The target was a chemosensory protein from Ditrysia.

Target sequence: MLAVCFLVYIVTPVLSDYYNPRYDDFDINPLIENDRILVSYSKCFLDQGPCTPEAKDFKKVIPEALESSCGKCSPKQKQLIKTVIRAIIAAHPYTWDQLVNKYDGEKKHRETFNKFLEEKDR

Starting nanobody, numbered sequentially along the chain: QVQLQESGGGLVQPGGSLRLSCAASGFTISDHNMYWVRQAPEKGLEWVSTIASEGGKKYYKDSVKGRFTVSRDNAKNTLYLQMNSLKPEDAAQYYCAKSDRYLGGFLISLLSRGQGTQVTVSS

All structures and binding outcomes here were predicted by computation, not measured.

## Variant 1: positions 35 and 103

Taken as a pair, p.Tyr35Ile/p.Leu103Ile was predicted to disfavor binding strongly, so the starting nanobody remained the working design. In CDR1, Tyr35 had hydrogen-bonded to the backbone of target Ile89 and rested against Pro93, while Leu103 in CDR3 only grazed target Trp96 and Arg110. The variant could not be placed reliably, perhaps because isoleucine lacks tyrosine's reach and hydroxyl.

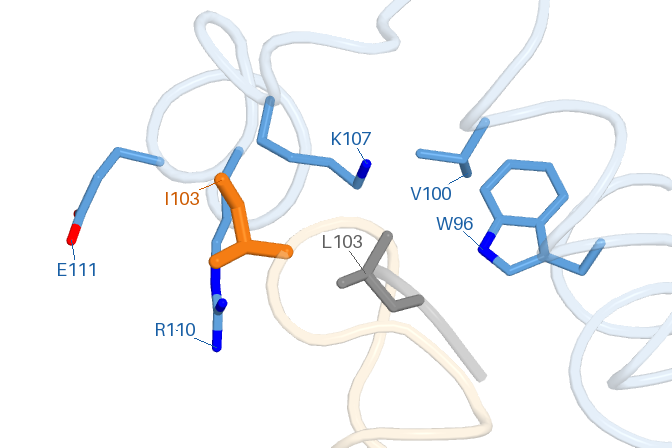
The p.Leu103Ile edit overlaid on the earlier pose, with the old side chain gray, the new one orange, and target residues including Trp96 and Arg110 blue. Here and below, any dashes link polar atoms that lie close in one sampled model; the text follows the consensus of the predictions, so the two can differ.

## Variant 2: positions 101 and 106

With p.Arg101Ile/p.Phe106Ser, predicted affinity fell below that of the working design. In CDR3, Arg101 had formed a salt bridge with target Glu118, and Phe106 had lain against target Tyr94 and Asp97. No dependable pose emerged, and losing either the charge or the ring could have been responsible.

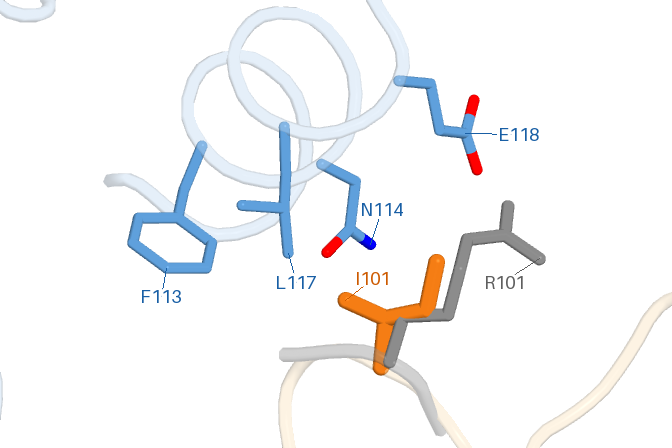
The p.Arg101Ile edit near target Asn114, Leu117 and Glu118.

## Variant 3: positions 35 and 101

The edits p.Tyr35Leu/p.Arg101Leu greatly weakened modelled binding. Leucine side chains could supply neither the hydrogen bond to target Ile89 nor the salt bridge to Glu118, which may explain why the binder's placement became uncertain.

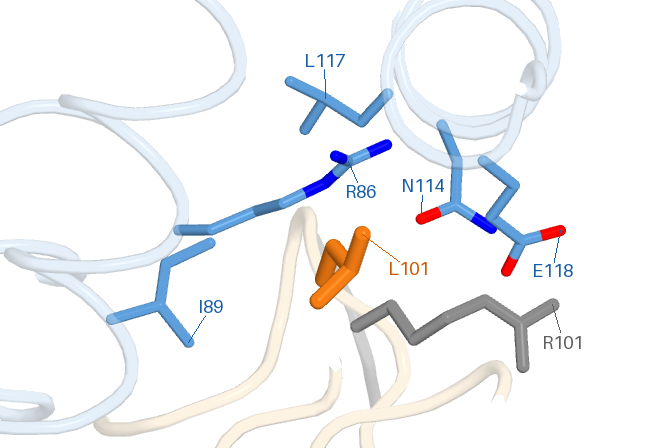
The p.Arg101Leu edit with target Ile89, Asn114 and Glu118.

## Variant 4: positions 57 and 99

The binder with p.Lys57Arg/p.Ser99Leu was expected to bind more avidly and became the working design. In CDR2, Lys57 had brushed target Ile32, whereas arginine lay against target Glu33. Binder Ser99 had lacked a steady partner, and the more hydrophobic leucine just reached target Ile89.

The pose also shifted. Binder Trp47 gained packing against target Tyr94, binder Tyr102 met target Ile89, and binder Arg101 paired with target Glu111. The benefit may have come from this reseating, and neither edit could be credited alone.

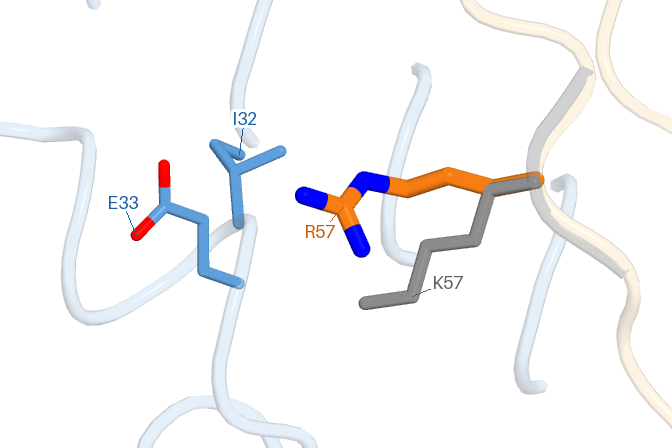
The p.Lys57Arg edit beside target Ile32 and Glu33, with the old binder overlaid on the new pose.

## Variant 5: positions 35 and 101

Together, p.Tyr35Val/p.Arg101Leu appeared in the prediction to disfavor binding heavily. The working design had used these side chains to hydrogen-bond to target Ile89 and pair with Glu111. Aliphatic replacements presumably removed both polar anchors, and no convincing pose remained.

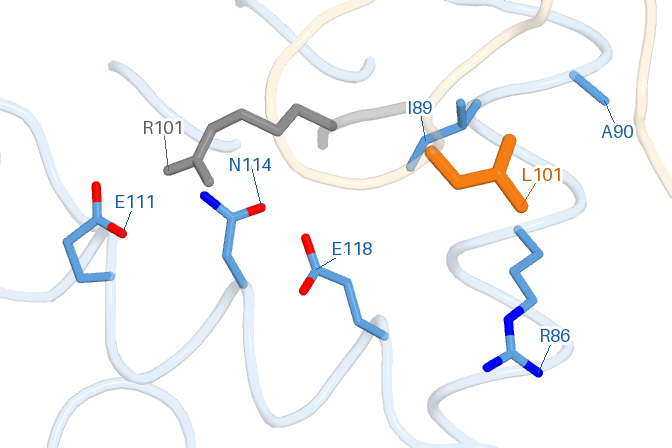
The p.Arg101Leu edit on the earlier pose, near target Glu111, Asn114 and Glu118.

## Variant 6: positions 33 and 102

For p.Asn33Phe/p.Tyr102Gly, computed affinity dropped far below the working design's. Binder Asn33 had only skimmed target Arg86 and Ala90. Binder Tyr102, however, had nestled against target Ile89, Leu117 and Glu118, with backbone hydrogen bonds to Trp96 and Asn114. Glycine probably emptied that site and loosened the loop, though without a trustworthy pose, crowding by the new phenylalanine remained possible too.

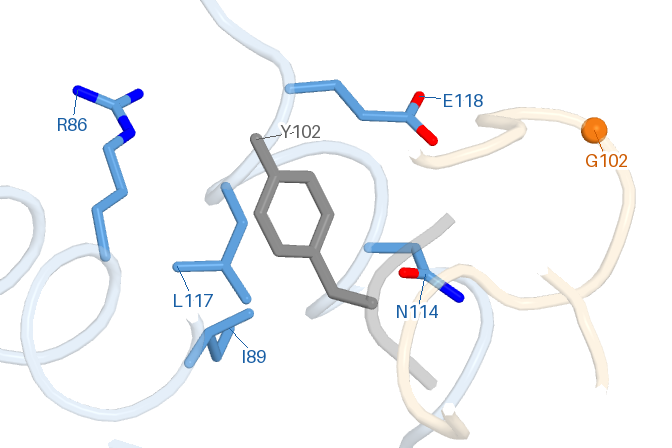
The p.Tyr102Gly edit on the earlier pose, among target Ile89, Leu117 and Glu118.

## Variant 7: positions 102 and 107

The pair p.Tyr102Phe/p.Leu107Asn weakened predicted binding. Binder Phe102 kept the tyrosine's contacts except that with target Glu118. Binder Leu107 had covered target Ile89, Pro93 and Trp96 and made a backbone hydrogen bond to Asp97, but asparagine held no lasting contact. A polar amide facing this hydrophobic patch seemed the likelier cause, although neighboring contacts also rearranged.

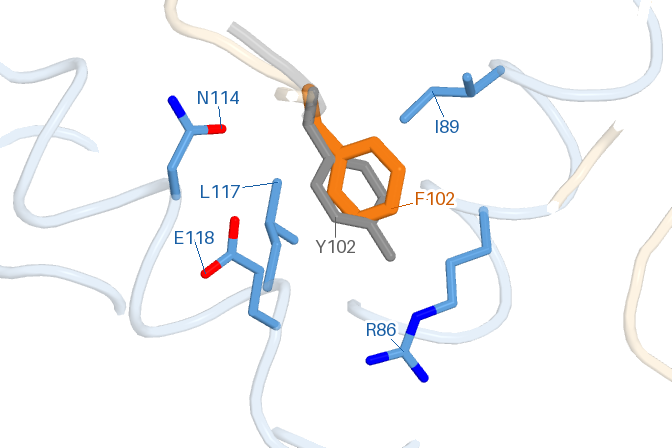
The p.Tyr102Phe edit with target Ile89, Asn114, Leu117 and Glu118.

## Variant 8: positions 105 and 106

The binder carrying p.Gly105Glu/p.Phe106Ser was predicted to hold the target more tightly, and both edits were carried forward. Binder Gly105 had scarcely reached target Asp97, whereas glutamate formed a salt bridge with target Lys107. Serine gave up most of the phenylalanine's contact with target Asp97.

Elsewhere, binder Arg101 regained target Glu118, and binder Gly104 made a backbone hydrogen bond to target Arg110, while binder Leu103 left target Val100. Better charge pairing plausibly outweighed the lost packing.

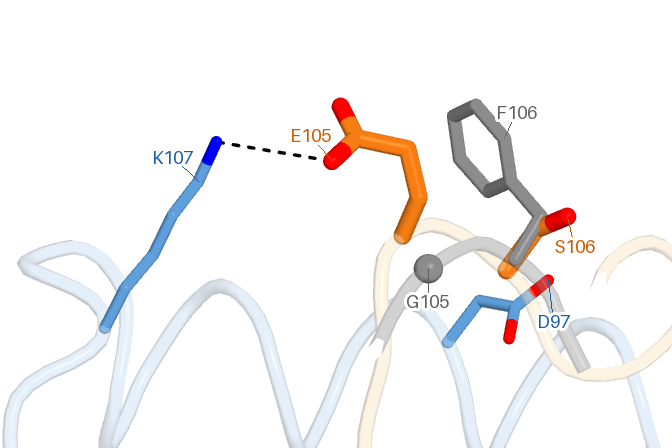
The p.Gly105Glu/p.Phe106Ser edits beside target Asp97 and Lys107.

## Variant 9: positions 101 and 106

Taken together, p.Arg101Lys/p.Ser106Phe was computed to disfavor binding. Binder Arg101 had bridged target Glu111 and Glu118 and leaned on Asn114, but lysine merely grazed Asn114. The restored phenylalanine again met target Asp97. This suggested that positive charge was not enough, and that arginine's broad guanidinium group better suited the paired carboxylates.

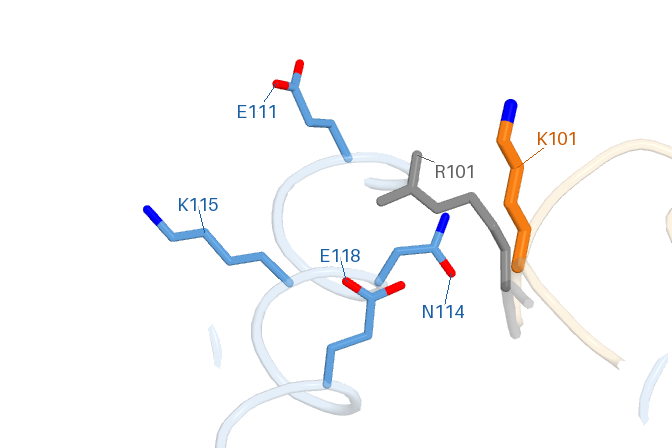
The p.Arg101Lys edit near target Glu111, Asn114 and Glu118.

## Variant 10: positions 101 and 102

With p.Arg101Gln/p.Tyr102Lys, predicted affinity diminished sharply against the working design. Glutamine removed the charge facing target Glu111 and Glu118, and lysine put a charge where a ring had met target Ile89 and Leu117. Either might have caused the failure to find a credible pose.

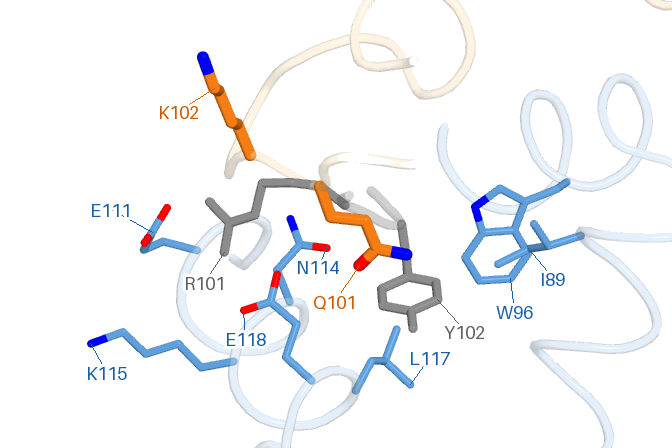
The p.Arg101Gln/p.Tyr102Lys edits on the earlier pose, with target Ile89, Glu111, Leu117 and Glu118.

## Variant 11: positions 35 and 105

The edits p.Tyr35Met/p.Glu105Gln severely weakened computed binding. Methionine lost the hydrogen bond to target Ile89 and found no steady partner. Neutral glutamine gave up target Lys107 for packing against Pro93 and Tyr94 and a backbone hydrogen bond to Asp97. The pose moved, and binder Arg101 lost target Glu111 and Asn114, so the new contacts apparently did not compensate.

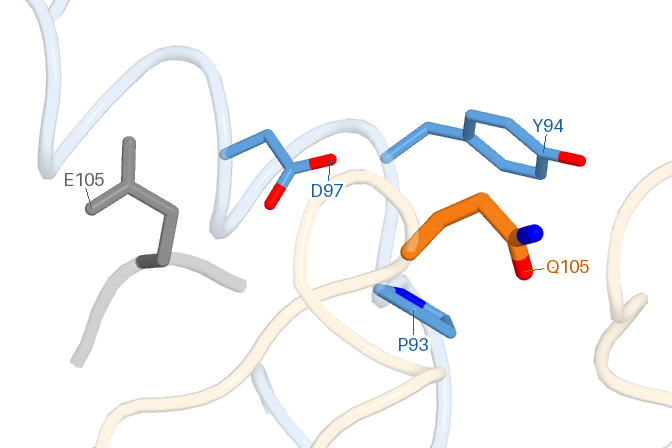
The p.Glu105Gln edit near target Pro93, Tyr94 and Asp97, with the old binder overlaid on the new pose.

## Variant 12: positions 54 and 106

The binder with p.Glu54Asp/p.Ser106Phe was expected to bind far less avidly than the working design. The shorter aspartate lost a faint contact with target Thr83, while phenylalanine made a backbone hydrogen bond to target Asp97. The binder shifted, gaining packing around target Ala90, Ala91 and Pro93 but losing interactions with Ile32, Tyr94 and Glu111. The local changes did not readily explain so large a penalty.

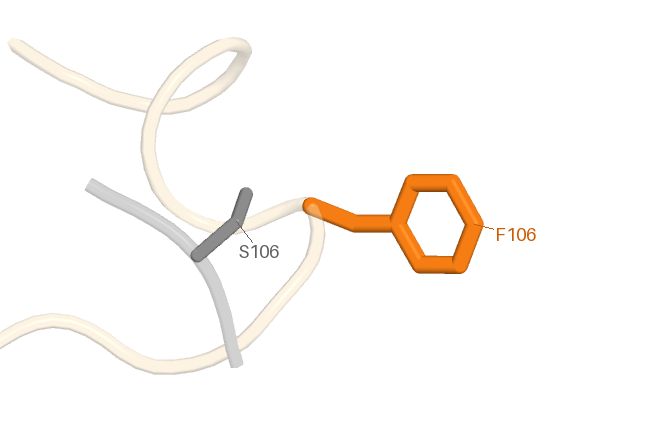
The p.Ser106Phe edit, with the old binder overlaid on the new pose and no target residue near enough to draw.

## Variant 13: positions 52 and 101

In combination, p.Ala52Leu/p.Arg101Thr was predicted to disfavor binding strongly. Binder Ala52 had lightly touched target Ala90, where leucine may have been too bulky, and threonine could not replace the salt bridges to target Glu111 and Glu118. The pose was too uncertain to separate these explanations.

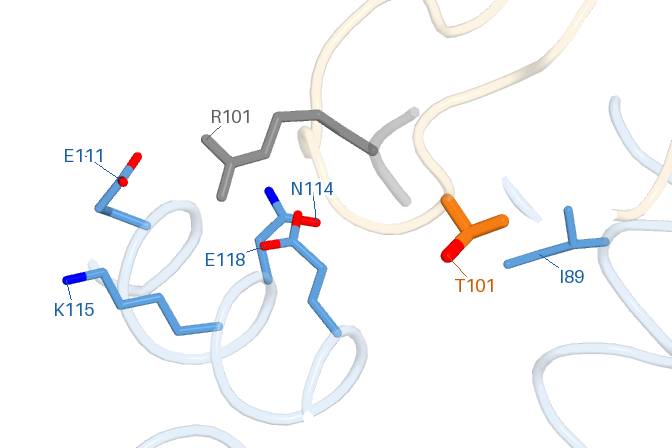
The p.Arg101Thr edit on the earlier pose, near target Glu111, Asn114 and Glu118.

## Variant 14: positions 50 and 101

For p.Thr50Trp/p.Arg101Ser, modelled affinity fell steeply. Binder Thr50 had sat against target Ala90 and hydrogen-bonded to its backbone, a close fit unlikely to accept an indole. Serine also removed the charge serving target Glu111 and Glu118, and the complex had no reliable arrangement.

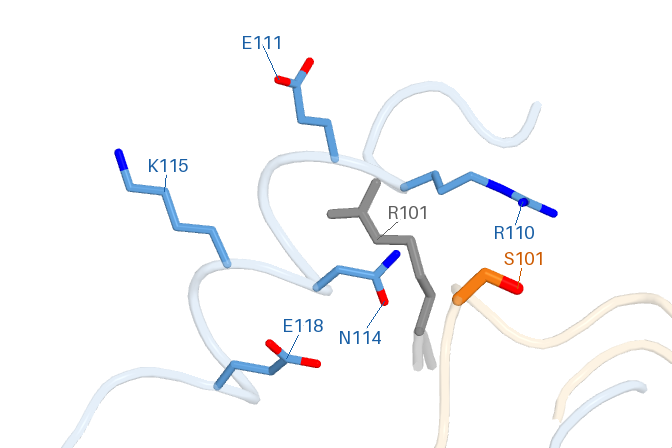
The p.Arg101Ser edit with target Glu111, Asn114 and Glu118.

## Variant 15: positions 105 and 107

The pair p.Glu105Gly/p.Leu107Pro greatly weakened predicted binding. Glycine removed the partner of target Lys107. Proline, which constrains the backbone and lacks an amide hydrogen, may have disrupted both the hydrogen bond to target Asp97 and the packing against Ile89, Pro93 and Trp96. No pose was secure enough to check this.

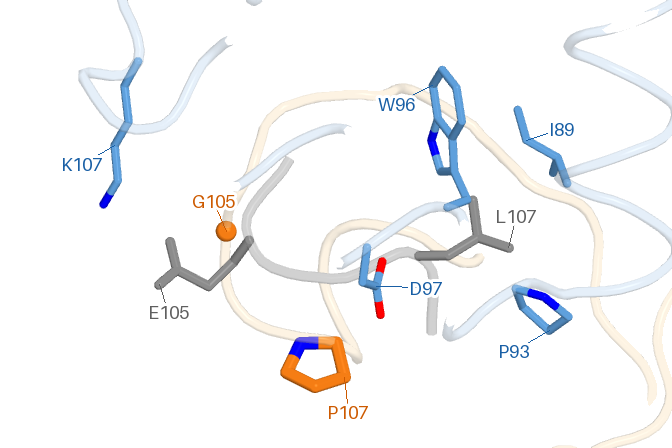
The p.Glu105Gly/p.Leu107Pro edits on the earlier pose, with target Pro93, Trp96, Asp97 and Lys107.

## Variant 16: positions 104 and 108

The binder bearing p.Gly104Asp/p.Ile108Leu was expected to bind less tightly than the working design. Aspartate kept the backbone hydrogen bond to target Arg110 without adding a salt bridge, and leucine preserved the packing against target Tyr94. The cost may have been indirect, since binder Arg101 lost target Glu118 and binder Leu103 exchanged target Asn114 for Val100.

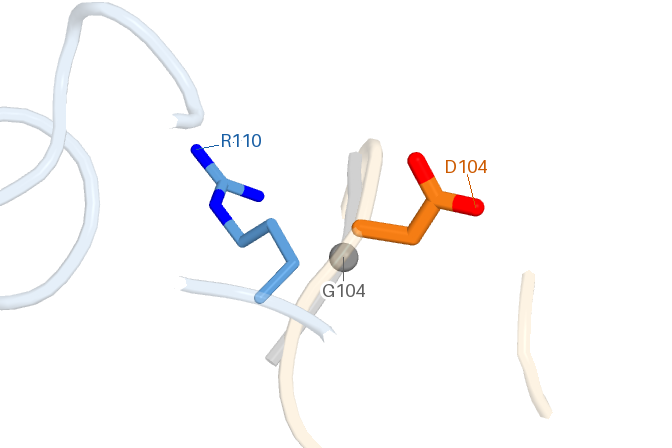
The p.Gly104Asp edit beside target Arg110.

## Variant 17: positions 53 and 102

Taken as a pair, p.Ser53Tyr/p.Tyr102Phe was predicted to favor binding and was kept. Binder Ser53 had made no stable contact, whereas tyrosine lay against target Arg86, as aromatic rings often do with arginine. Binder Phe102 retained the tyrosine's contacts and added target Ile85.

Binder Glu54 also settled against target Thr83 and Arg86, and target Ile89 gained binder Leu99 while losing binder Leu107. Because p.Tyr102Phe had also appeared in a losing variant, the gain could not be assigned to it alone.

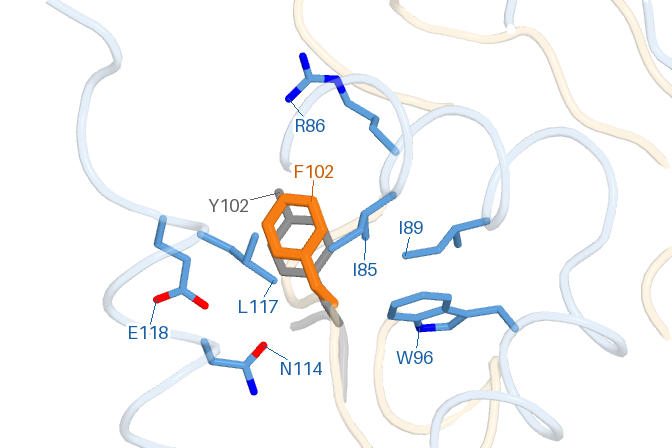
The p.Tyr102Phe edit among target Ile85, Ile89, Leu117 and Glu118.

## What the target wants

The best design was variant 17, which carried p.Ser53Tyr/p.Lys57Arg/p.Ser99Leu/p.Tyr102Phe/p.Gly105Glu/p.Phe106Ser. It was predicted to bind far better than the start, with a confidently modelled interface.

Final sequence: QVQLQESGGGLVQPGGSLRLSCAASGFTISDHNMYWVRQAPEKGLEWVSTIAYEGGRKYYKDSVKGRFTVSRDNAKNTLYLQMNSLKPEDAAQYYCAKLDRFLGESLISLLSRGQGTQVTVSS

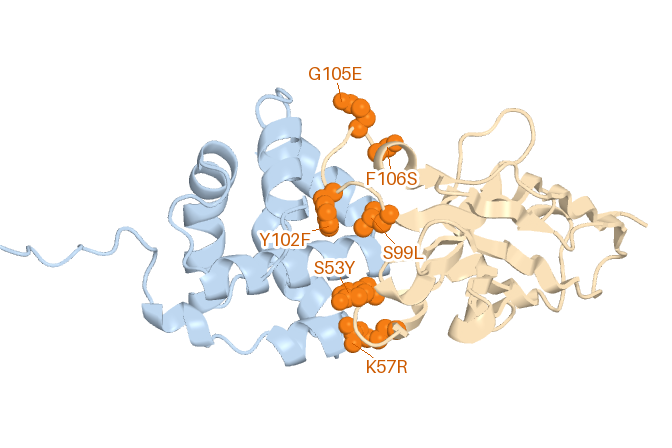
The final complex, with the target pale blue, the binder pale orange, and side chains that differ from the start as orange spheres.

Because edits always came in pairs, individual preferences remained inferences. In CDR3, the predictions favored arginine at 101 for target Glu111 and Glu118, and glutamate at 105 for target Lys107 and Arg110. They also favored an aromatic ring at binder position 102 against target Ile85, Ile89 and Leu117, with binder leucines at 99, 103 and 107 covering target Ile89, Trp96 and Pro93, respectively.

Outside CDR3, they favored keeping binder Tyr35 and Thr50, whose hydroxyls suited the backbone of target Ile89 and Ala90. Binder Tyr53 and Glu54 offered a ring and an opposite charge to target Arg86, while binder Arg57 reached target Ile32.

The predictions argued against replacing binder Arg101, even with lysine, or exchanging binder Tyr35 for an aliphatic residue. They also disfavored variants that lost the ring at binder position 102, lost the acid at 105, or put asparagine or proline at 107.